The target was an RIIa domain-containing protein from Spiralia.

Target sequence, possibly one domain of the protein: MIDEPYYCSQQIKIPPDLPDVLKQFTKAAIRTQPQDVLAWSAAYFSAMANGEIPPVKDRLEMPSASLKTDTGLTKGLLKVLNRQLGPKKVVPISMIENKWLDLTMPKELFDDLVRIGNFTGYVQWSEFLALAASSIASDITGAMRNICEIVTHDAEGGASKIPFILFKNLYKYLANIDGDISTEDMNAVEEYLQQYSKKQDGYIMPRNFENELCPNLAGSRKK

Starting nanobody (VHH), numbered sequentially along the chain: QVQLVESGGGVVQPGRSLRLSCAASGFLSDIIILGWYRQAPGKQRELVAGIDLEEDDANYADSVKGRFTISRDNSKNTMYLQMNSLKPEDTAVYYCAAFQFQESTKFYKYWGQGTQVTVSS

Folding the sequences together gives this model.
Amino acid sequence: MIDEPYYCSQQIKIPPDLPDVLKQFTKAAIRTQPQDVLAWSAAYFSAMANGEIPPVKDRLEMPSASLKTDTGLTKGLLKVLNRQLGPKKVVPISMIENKWLDLTMPKELFDDLVRIGNFTGYVQWSEFLALAASSIASDITGAMRNICEIVTHDAEGGASKIPFILFKNLYKYLANIDGDISTEDMNAVEEYLQQYSKKQDGYIMPRNFENELCPNLAGSRKK
Amino acid sequence: QVQLVESGGGVVQPGRSLRLSCAASGFLSDIIILGWYRQAPGKQRELVAGIDLEEDDANYADSVKGRFTISRDNSKNTMYLQMNSLKPEDTAVYYCAAFQFQESTKFYKYWGQGTQVTVSS
Repeated sequence: MIDEPYYCSQQIKIPPDLPDVLKQFTKAAIRTQPQDVLAWSAAYFSAMANGEIPPVKDRLEMPSASLKTDTGLTKGLLKVLNRQLGPKKVVPISMIENKWLDLTMPKELFDDLVRIGNFTGYVQWSEFLALAASSIASDITGAMRNICEIVTHDAEGGASKIPFILFKNLYKYLANIDGDISTEDMNAVEEYLQQYSKKQDGYIMPRNFENELCPNLAGSRKK
Repeated sequence: QVQLVESGGGVVQPGRSLRLSCAASGFLSDIIILGWYRQAPGKQRELVAGIDLEEDDANYADSVKGRFTISRDNSKNTMYLQMNSLKPEDTAVYYCAAFQFQESTKFYKYWGQGTQVTVSS
């Protein structure tokens, strides 16, 4: 609407703090990625009003698969990095950065991964890879599928199997960073998948944990 | 299971040198990285220098390249950090670190108690 001068006898005044409150709320919502935005928003503003810590998670600002959000990161690029760095297991963070920039990947995303994973000095490559793979997934199940596809020795389009021990370590790593997945829920997933590992010579593949009978990798919301 | 003890810290004037030592004891098999870290007050711990024992390859922070040299004496289970041309910015607590990767899946980090290095006029 075009605002014509002085036709309205009452003018709306914007509270001075409202723009900053809305900006911080929007940033927190993007970072937290709540499943129920309305319920989360109510909890957020209630905490703010009471002077309490709001229910915010420190996540990547735009965690997405290769959907037009355009972080520049793809599974293909992570496969290249994994070929270069996987055999080394533990590397200085500067080595990861150099190879990241050599592939013309975005510096801002690298810096976000370092901040979220608290990577300093020498870094366990598999943990960096898992966090990067999670940044292009919608949820922890998709993150674990991405990890399988990146690190598997299977041919393209195959089962994408990986050692169950590696799956367990990286699932627990991501679940702990998430913070919403209890130890009980993590153990339930591992106990279920153990049966497949025994039948598959110590390996696990995406169809094992994407099965409807598998406990949800994201955990139970109600106990 | 791995114990690390640093020594050699002290107060020195800018431009001088110090040599830090780190004696390792305990279960030392499967250590893959030895390193020196430092932490200045109010700052996060940062890598200063490290040795990848499988590659026999040293890595240095940009701020210390050309001035610091990491080395080790396997017969004494001791790692050293030679710090030359010290600057006030090098003032920090210096920690010895060892990273161990057992059974290809179990990753352990070990730290010493730290030794103070102060560079002031």

All structures and binding effects described here were computed, and none was measured.

The first mutant carried N59R in the binder's CDR2 and ranked far worse than the starting design. N59 had only grazed target residues P92, S94 and Y122, and with arginine there the binder could not be placed reliably on the target. A long, charged side chain may have been hard to accommodate beside the proline and tyrosine rings. The starting design remained the incumbent.

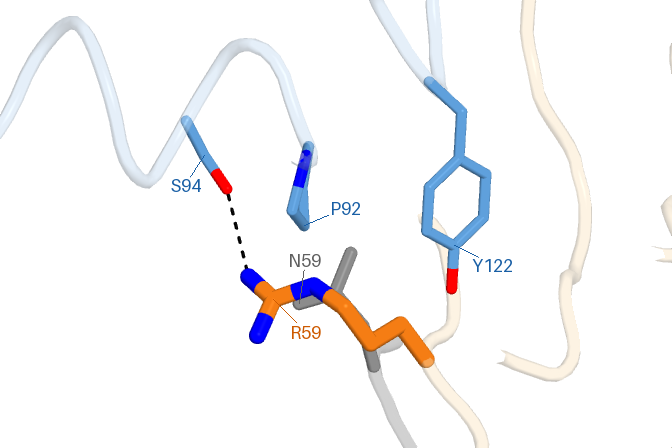
N59R beside target P92, S94 and Y122, with the old side chain in gray, the new one in orange and target residues in blue. These views use one predicted model apiece and draw its polar contacts as dashes; a bond that most other predictions lack is treated as absent in the text.

I33L, in CDR1, was predicted to impair binding severely. The binder's I33 had rested against target V90 and Y122, whereas the leucine mutant gave no dependable model of the complex. Since both residues are hydrophobic and equal in size, the likely issue was shape: isoleucine branches next to the backbone, and leucine one carbon farther out. The replacement was dropped.

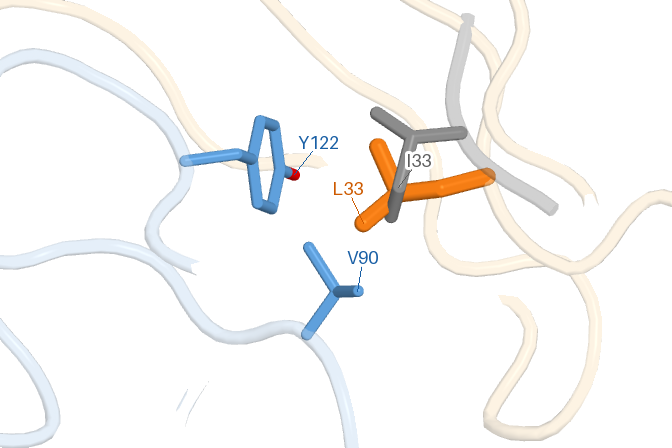
I33L with target V90 and Y122.

With N59V in CDR2, the ranking was essentially unchanged, and the incumbent stayed. Valine exchanged asparagine's glancing contacts with target P92, S94 and Y122 for a closer fit against P92 alone. A compact nonpolar side chain is a reasonable partner for a proline ring, but here the pairing apparently brought no net benefit.

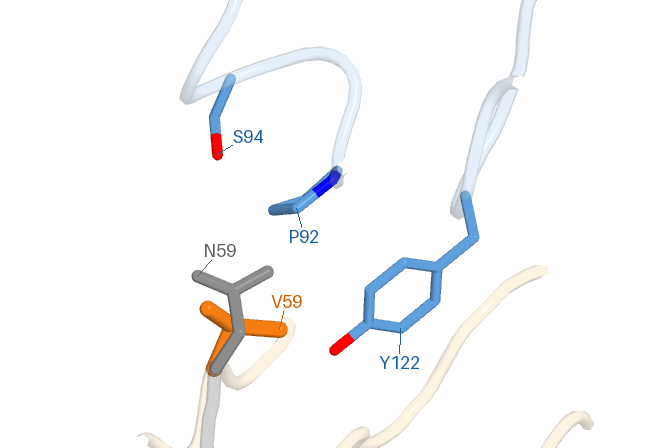
N59V near target P92, S94 and Y122.

The CDR1 replacement I33M ranked far worse and was not kept. Isoleucine's contacts with target V90 and Y122 gave way to a complex too uncertain to interpret. Methionine is also nonpolar, but it is unbranched and more flexible, so the result suggested that hydrophobicity alone did not satisfy this position.

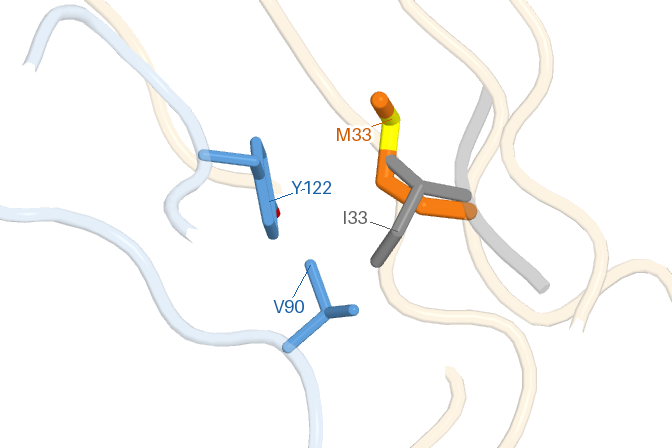
I33M alongside target V90 and Y122.

G50S, in CDR2, was expected to hurt badly, and the incumbent kept its glycine. The backbone of G50 had formed a hydrogen bond to target Y122, while the serine mutant had no trustworthy binding arrangement. Glycine lets a neighbour come very close to the main chain, and even a small side chain may have crowded that approach or strained the local backbone.

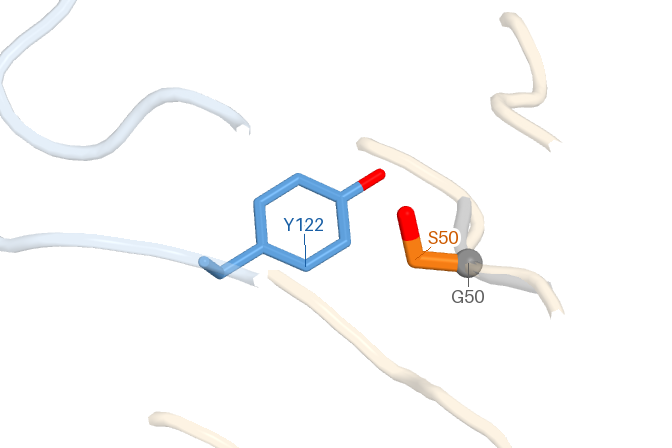
G50S laid onto the earlier design's pose, with target Y122.

The modelled interface improved with F107L in CDR3. Leucine lay against target V90 and Q124, as phenylalanine had, and the binder's T105 gained a backbone hydrogen bond to target Q124. The smaller side chain may have preserved the nonpolar contact while letting the loop settle against the target strand. This mutant became the incumbent.

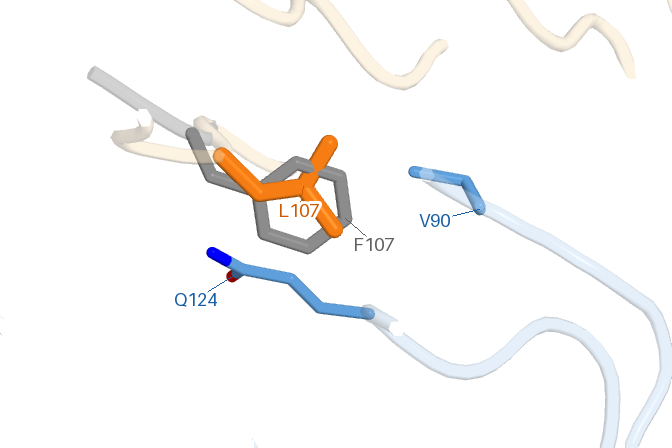
F107L with target V90 and Q124.

Adding E55Q in CDR2 was predicted to be harmless but no help, and it was not carried forward. E55 had made a salt bridge with target K88, which the neutral glutamine only brushed. That charge pair therefore seemed to contribute little, as is common when water competes for both partners.

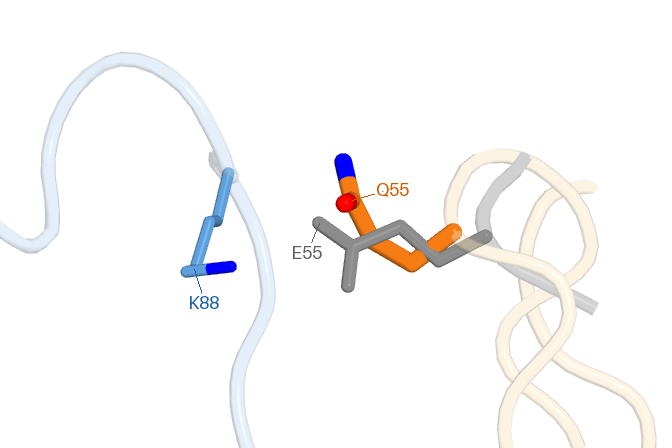
E55Q next to target K88.

D52S, also in CDR2, ranked about level with the incumbent, which stayed in place. Aspartate had made only faint contact with target V90 and Y122, and serine retained just a slight touch on Y122. Neither short polar side chain engaged this largely nonpolar patch closely, which probably explained why the exchange mattered so little.

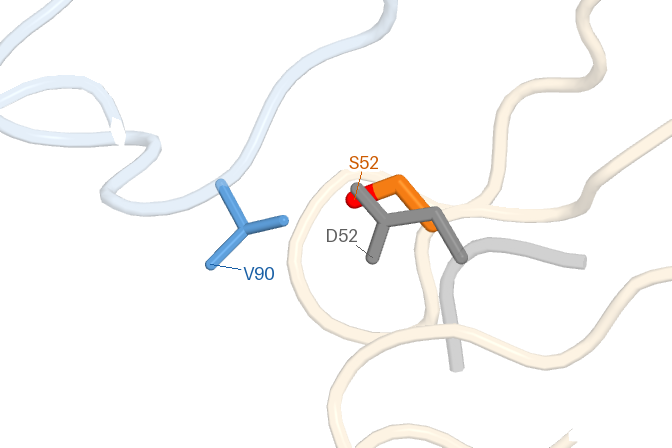
D52S near target V90.

I33L was then made on the incumbent carrying F107L, where it ranked far worse and was rejected. This time the complex could be interpreted, and leucine sat against target Y122 just as isoleucine did. Elsewhere in the binder, F99 gained contact with target V90, while T105 lost its backbone hydrogen bond to target Q124. These shifts hinted that the shape of residue 33 influenced how CDR3 was seated, though they did not fully explain so large a penalty.

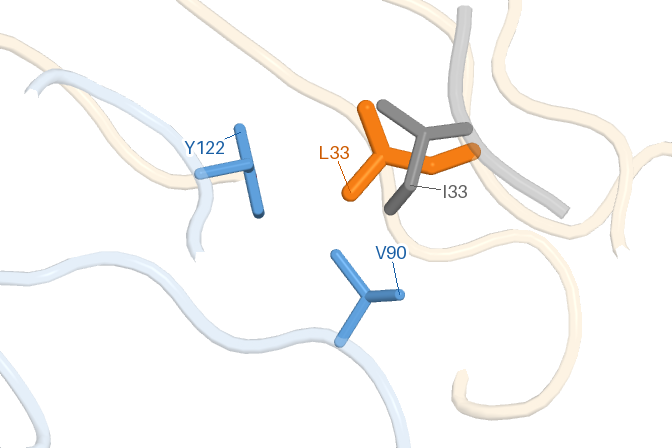
I33L in the F107L background, with target V90 and Y122.

The modelled interface deteriorated with the CDR3 replacement F101H, so phenylalanine stayed. Its ring had spanned target K89, V90 and Q124, whereas histidine kept only a marginal contact with Q124. A smaller, more polar ring was presumably a poorer cover for the valine and the hydrocarbon stretch of the lysine.

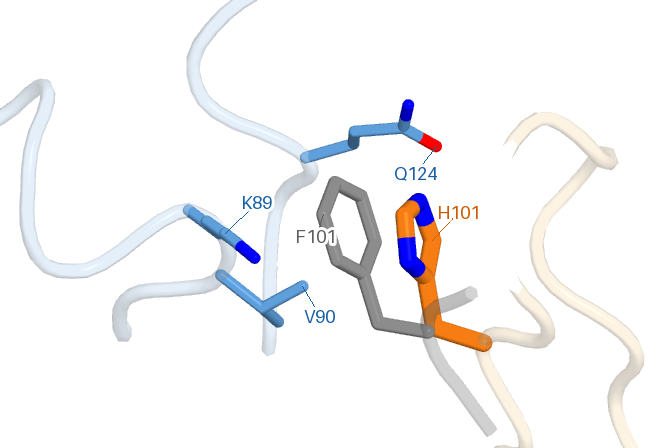
F101H among target K89, V90 and Q124.

D52Y, in CDR2, was predicted to improve binding. Where aspartate had hardly reached the target, tyrosine formed a hydrogen bond to the backbone of target V90 and leaned against target Y122. Its ring and hydroxyl seemed well suited to a strand surface offering both nonpolar side chains and accessible backbone. The binder lost the G50 backbone hydrogen bond to target Y122 and the E55 salt bridge to target K88, but the gains apparently outweighed those losses. D52Y joined F107L in the incumbent.

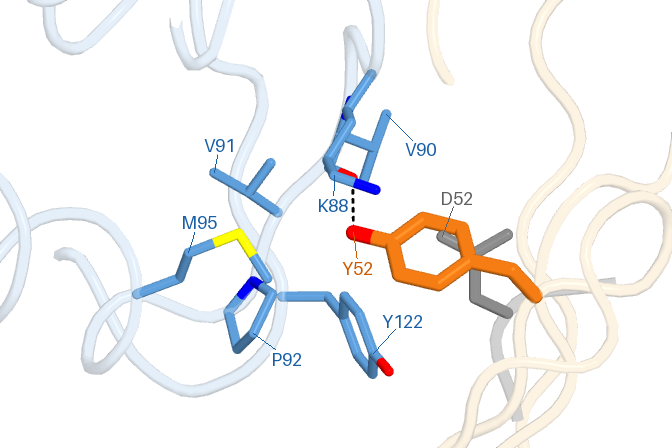
D52Y with target K88, V90, V91, P92, M95 and Y122.

The next mutant, L107G in CDR3, ranked worse and was set aside. Leucine had covered target V90 and Q124, but glycine scarcely met Q124 and no longer reached V90. The binder's F99 picked up contact with V90, evidently without making up the difference. Removing the side chain probably cost useful nonpolar contact and may have loosened the loop, so the benefit of a smaller residue here had a limit.

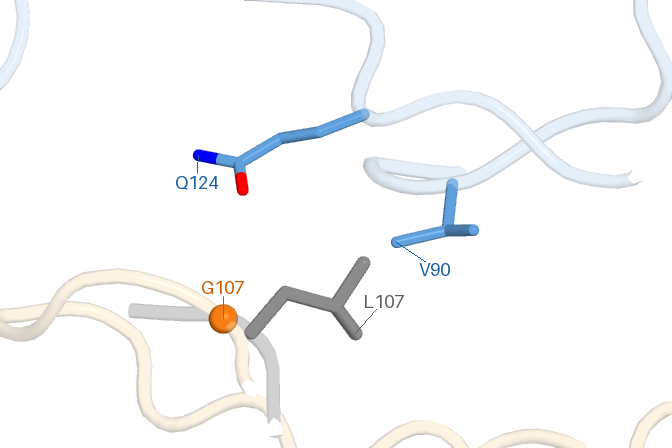
L107G beside target V90 and Q124.

F101L, in CDR3, made no appreciable difference to predicted binding, and the incumbent was retained. Phenylalanine had contacted target K89, V90 and Q124. Leucine held on to K89 alone, while the binder's S104 gained a hydrogen bond to that lysine. Taken with the histidine mutant, this suggested that nonpolar bulk mattered more than aromaticity at position 101, although the new hydrogen bond may also have offset the lost contacts.

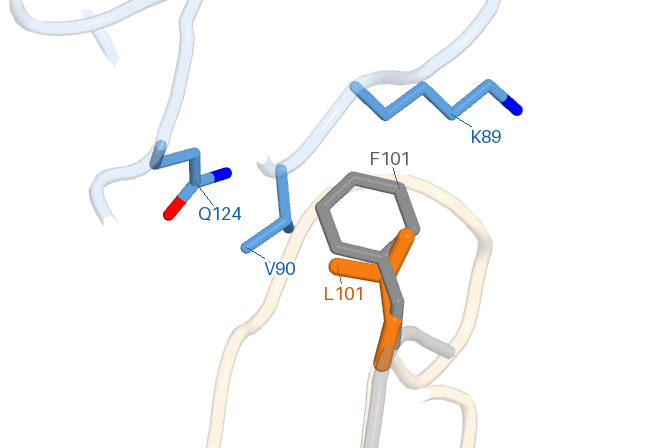
F101L with target K89, V90 and Q124.

In CDR1, I33P was predicted to be very harmful and was discarded. The incumbent's isoleucine nestled against target V90 and Y122, but no reliable placement emerged for the mutant. Proline has a shorter reach, restricts the backbone and lacks an amide hydrogen, so it could have disturbed both the contact and the binder's local structure.

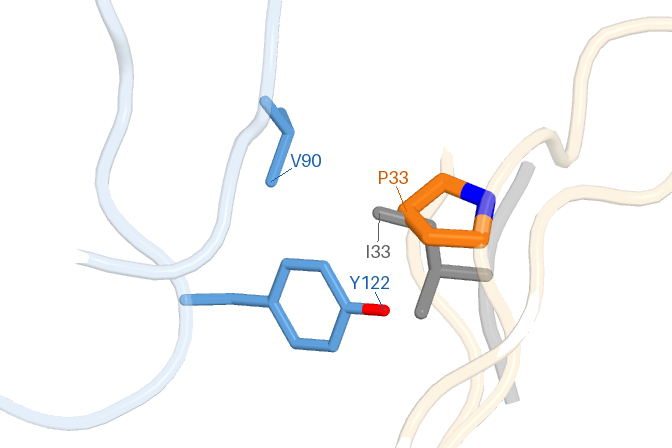
I33P near target V90 and Y122.

I33R ranked far worse than the incumbent, which kept its isoleucine. The contacts with target V90 and Y122 again gave way to an uncertain complex. Arginine would have brought length and charge to a nonpolar site, and together with the other replacements here it pointed to a need for isoleucine's particular shape.

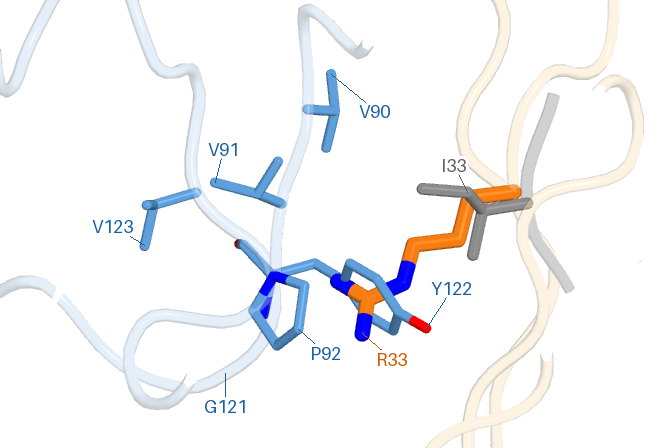
I33R laid onto the earlier design's pose, with target V90, V91, P92, G121, Y122 and V123.

N59M, in CDR2, was expected to hurt and was not adopted. In this incumbent N59 was more engaged than at the start, lying against target P92 and hydrogen bonding to target Y122. Methionine contacted both residues but gave up the hydrogen bond, and the binder's T105 also lost its backbone hydrogen bond to target Q124. Those losses may have accounted for the decline. With valine tolerated earlier and arginine strongly disfavoured, the position seemed to suit compact side chains.

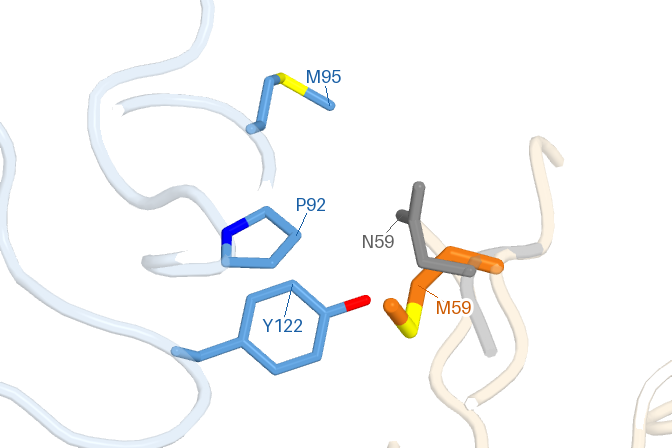
N59M alongside target P92, M95 and Y122.

The CDR3 replacement F99H ranked better and was taken into the incumbent. Histidine sat against target Y122 as phenylalanine had, and the contact changes lay farther along the binder's loop. L107 traded its packing against target Q124 for contact with target V123 and a backbone hydrogen bond to Q124. The binder's K109 gained a hydrogen bond to the backbone of target T120, while its T105 lost hydrogen bonds to target Q124 and N169. The smaller, more polar ring may thus have acted indirectly, allowing CDR3 to lie more favourably along the target strand.

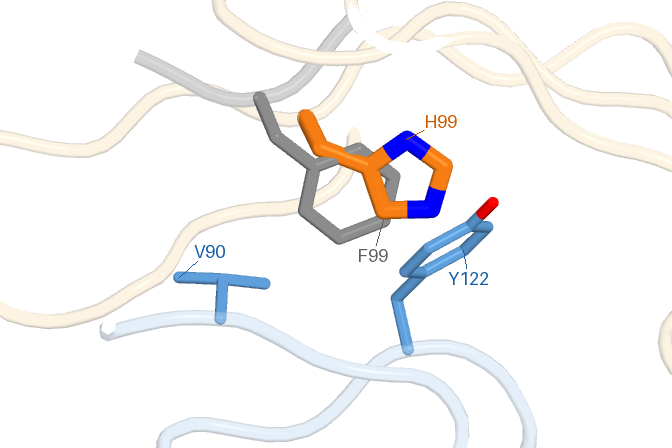
F99H with target V90 and Y122.

The best design overall combined D52Y, F99H and F107L. It ranked far better than the starting nanobody, and its interface was predicted with confidence.

Final sequence: QVQLVESGGGVVQPGRSLRLSCAASGFLSDIIILGWYRQAPGKQRELVAGIYLEEDDANYADSVKGRFTISRDNSKNTMYLQMNSLKPEDTAVYYCAAHQFQESTKLYKYWGQGTQVTVSS

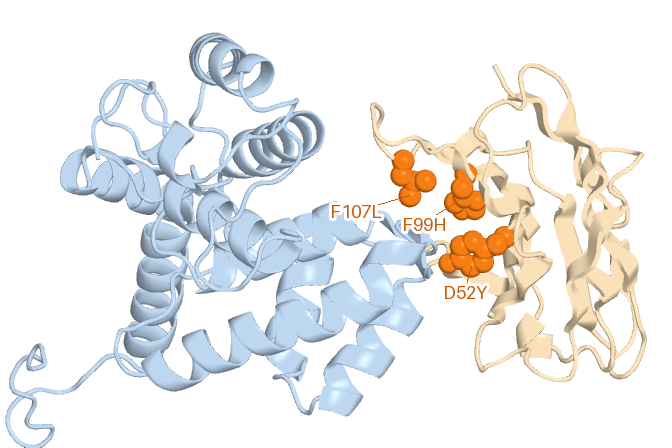
The whole final complex, with the target in pale blue, the binder in pale orange and the side chains that differ from the start as orange spheres.

The predictions favoured a binder that surrounded target V90 and Y122 with well-fitted side chains and hydrogen bonded to the nearby backbone. In the final model, binder residues I32, I33, F101 and L107 covered V90, while I33, L47, Y52 and H99 lay against Y122. The binder's Y37, Y52 and K109 bonded to the target's main chain, and its N59 and the backbone of L107 added bonds to target Y122 and Q124, respectively. Framework residues Y37 and L47 thus shared the interface with the CDRs, though neither was varied.

Among the binder positions tested, the predictions preferred isoleucine at 33, glycine at 50, tyrosine over a short polar residue at 52, and histidine over phenylalanine at 99. They also favoured a compact residue at 59, a sizeable nonpolar one at 101 and the intermediate bulk of leucine at 107, while the charge at 55 appeared dispensable. They weighed most heavily against every replacement tried at 33, even leucine, and against serine at 50 and arginine at 59. Less severely, they disfavoured methionine at 59, histidine at 101 and removal of the side chain at 107.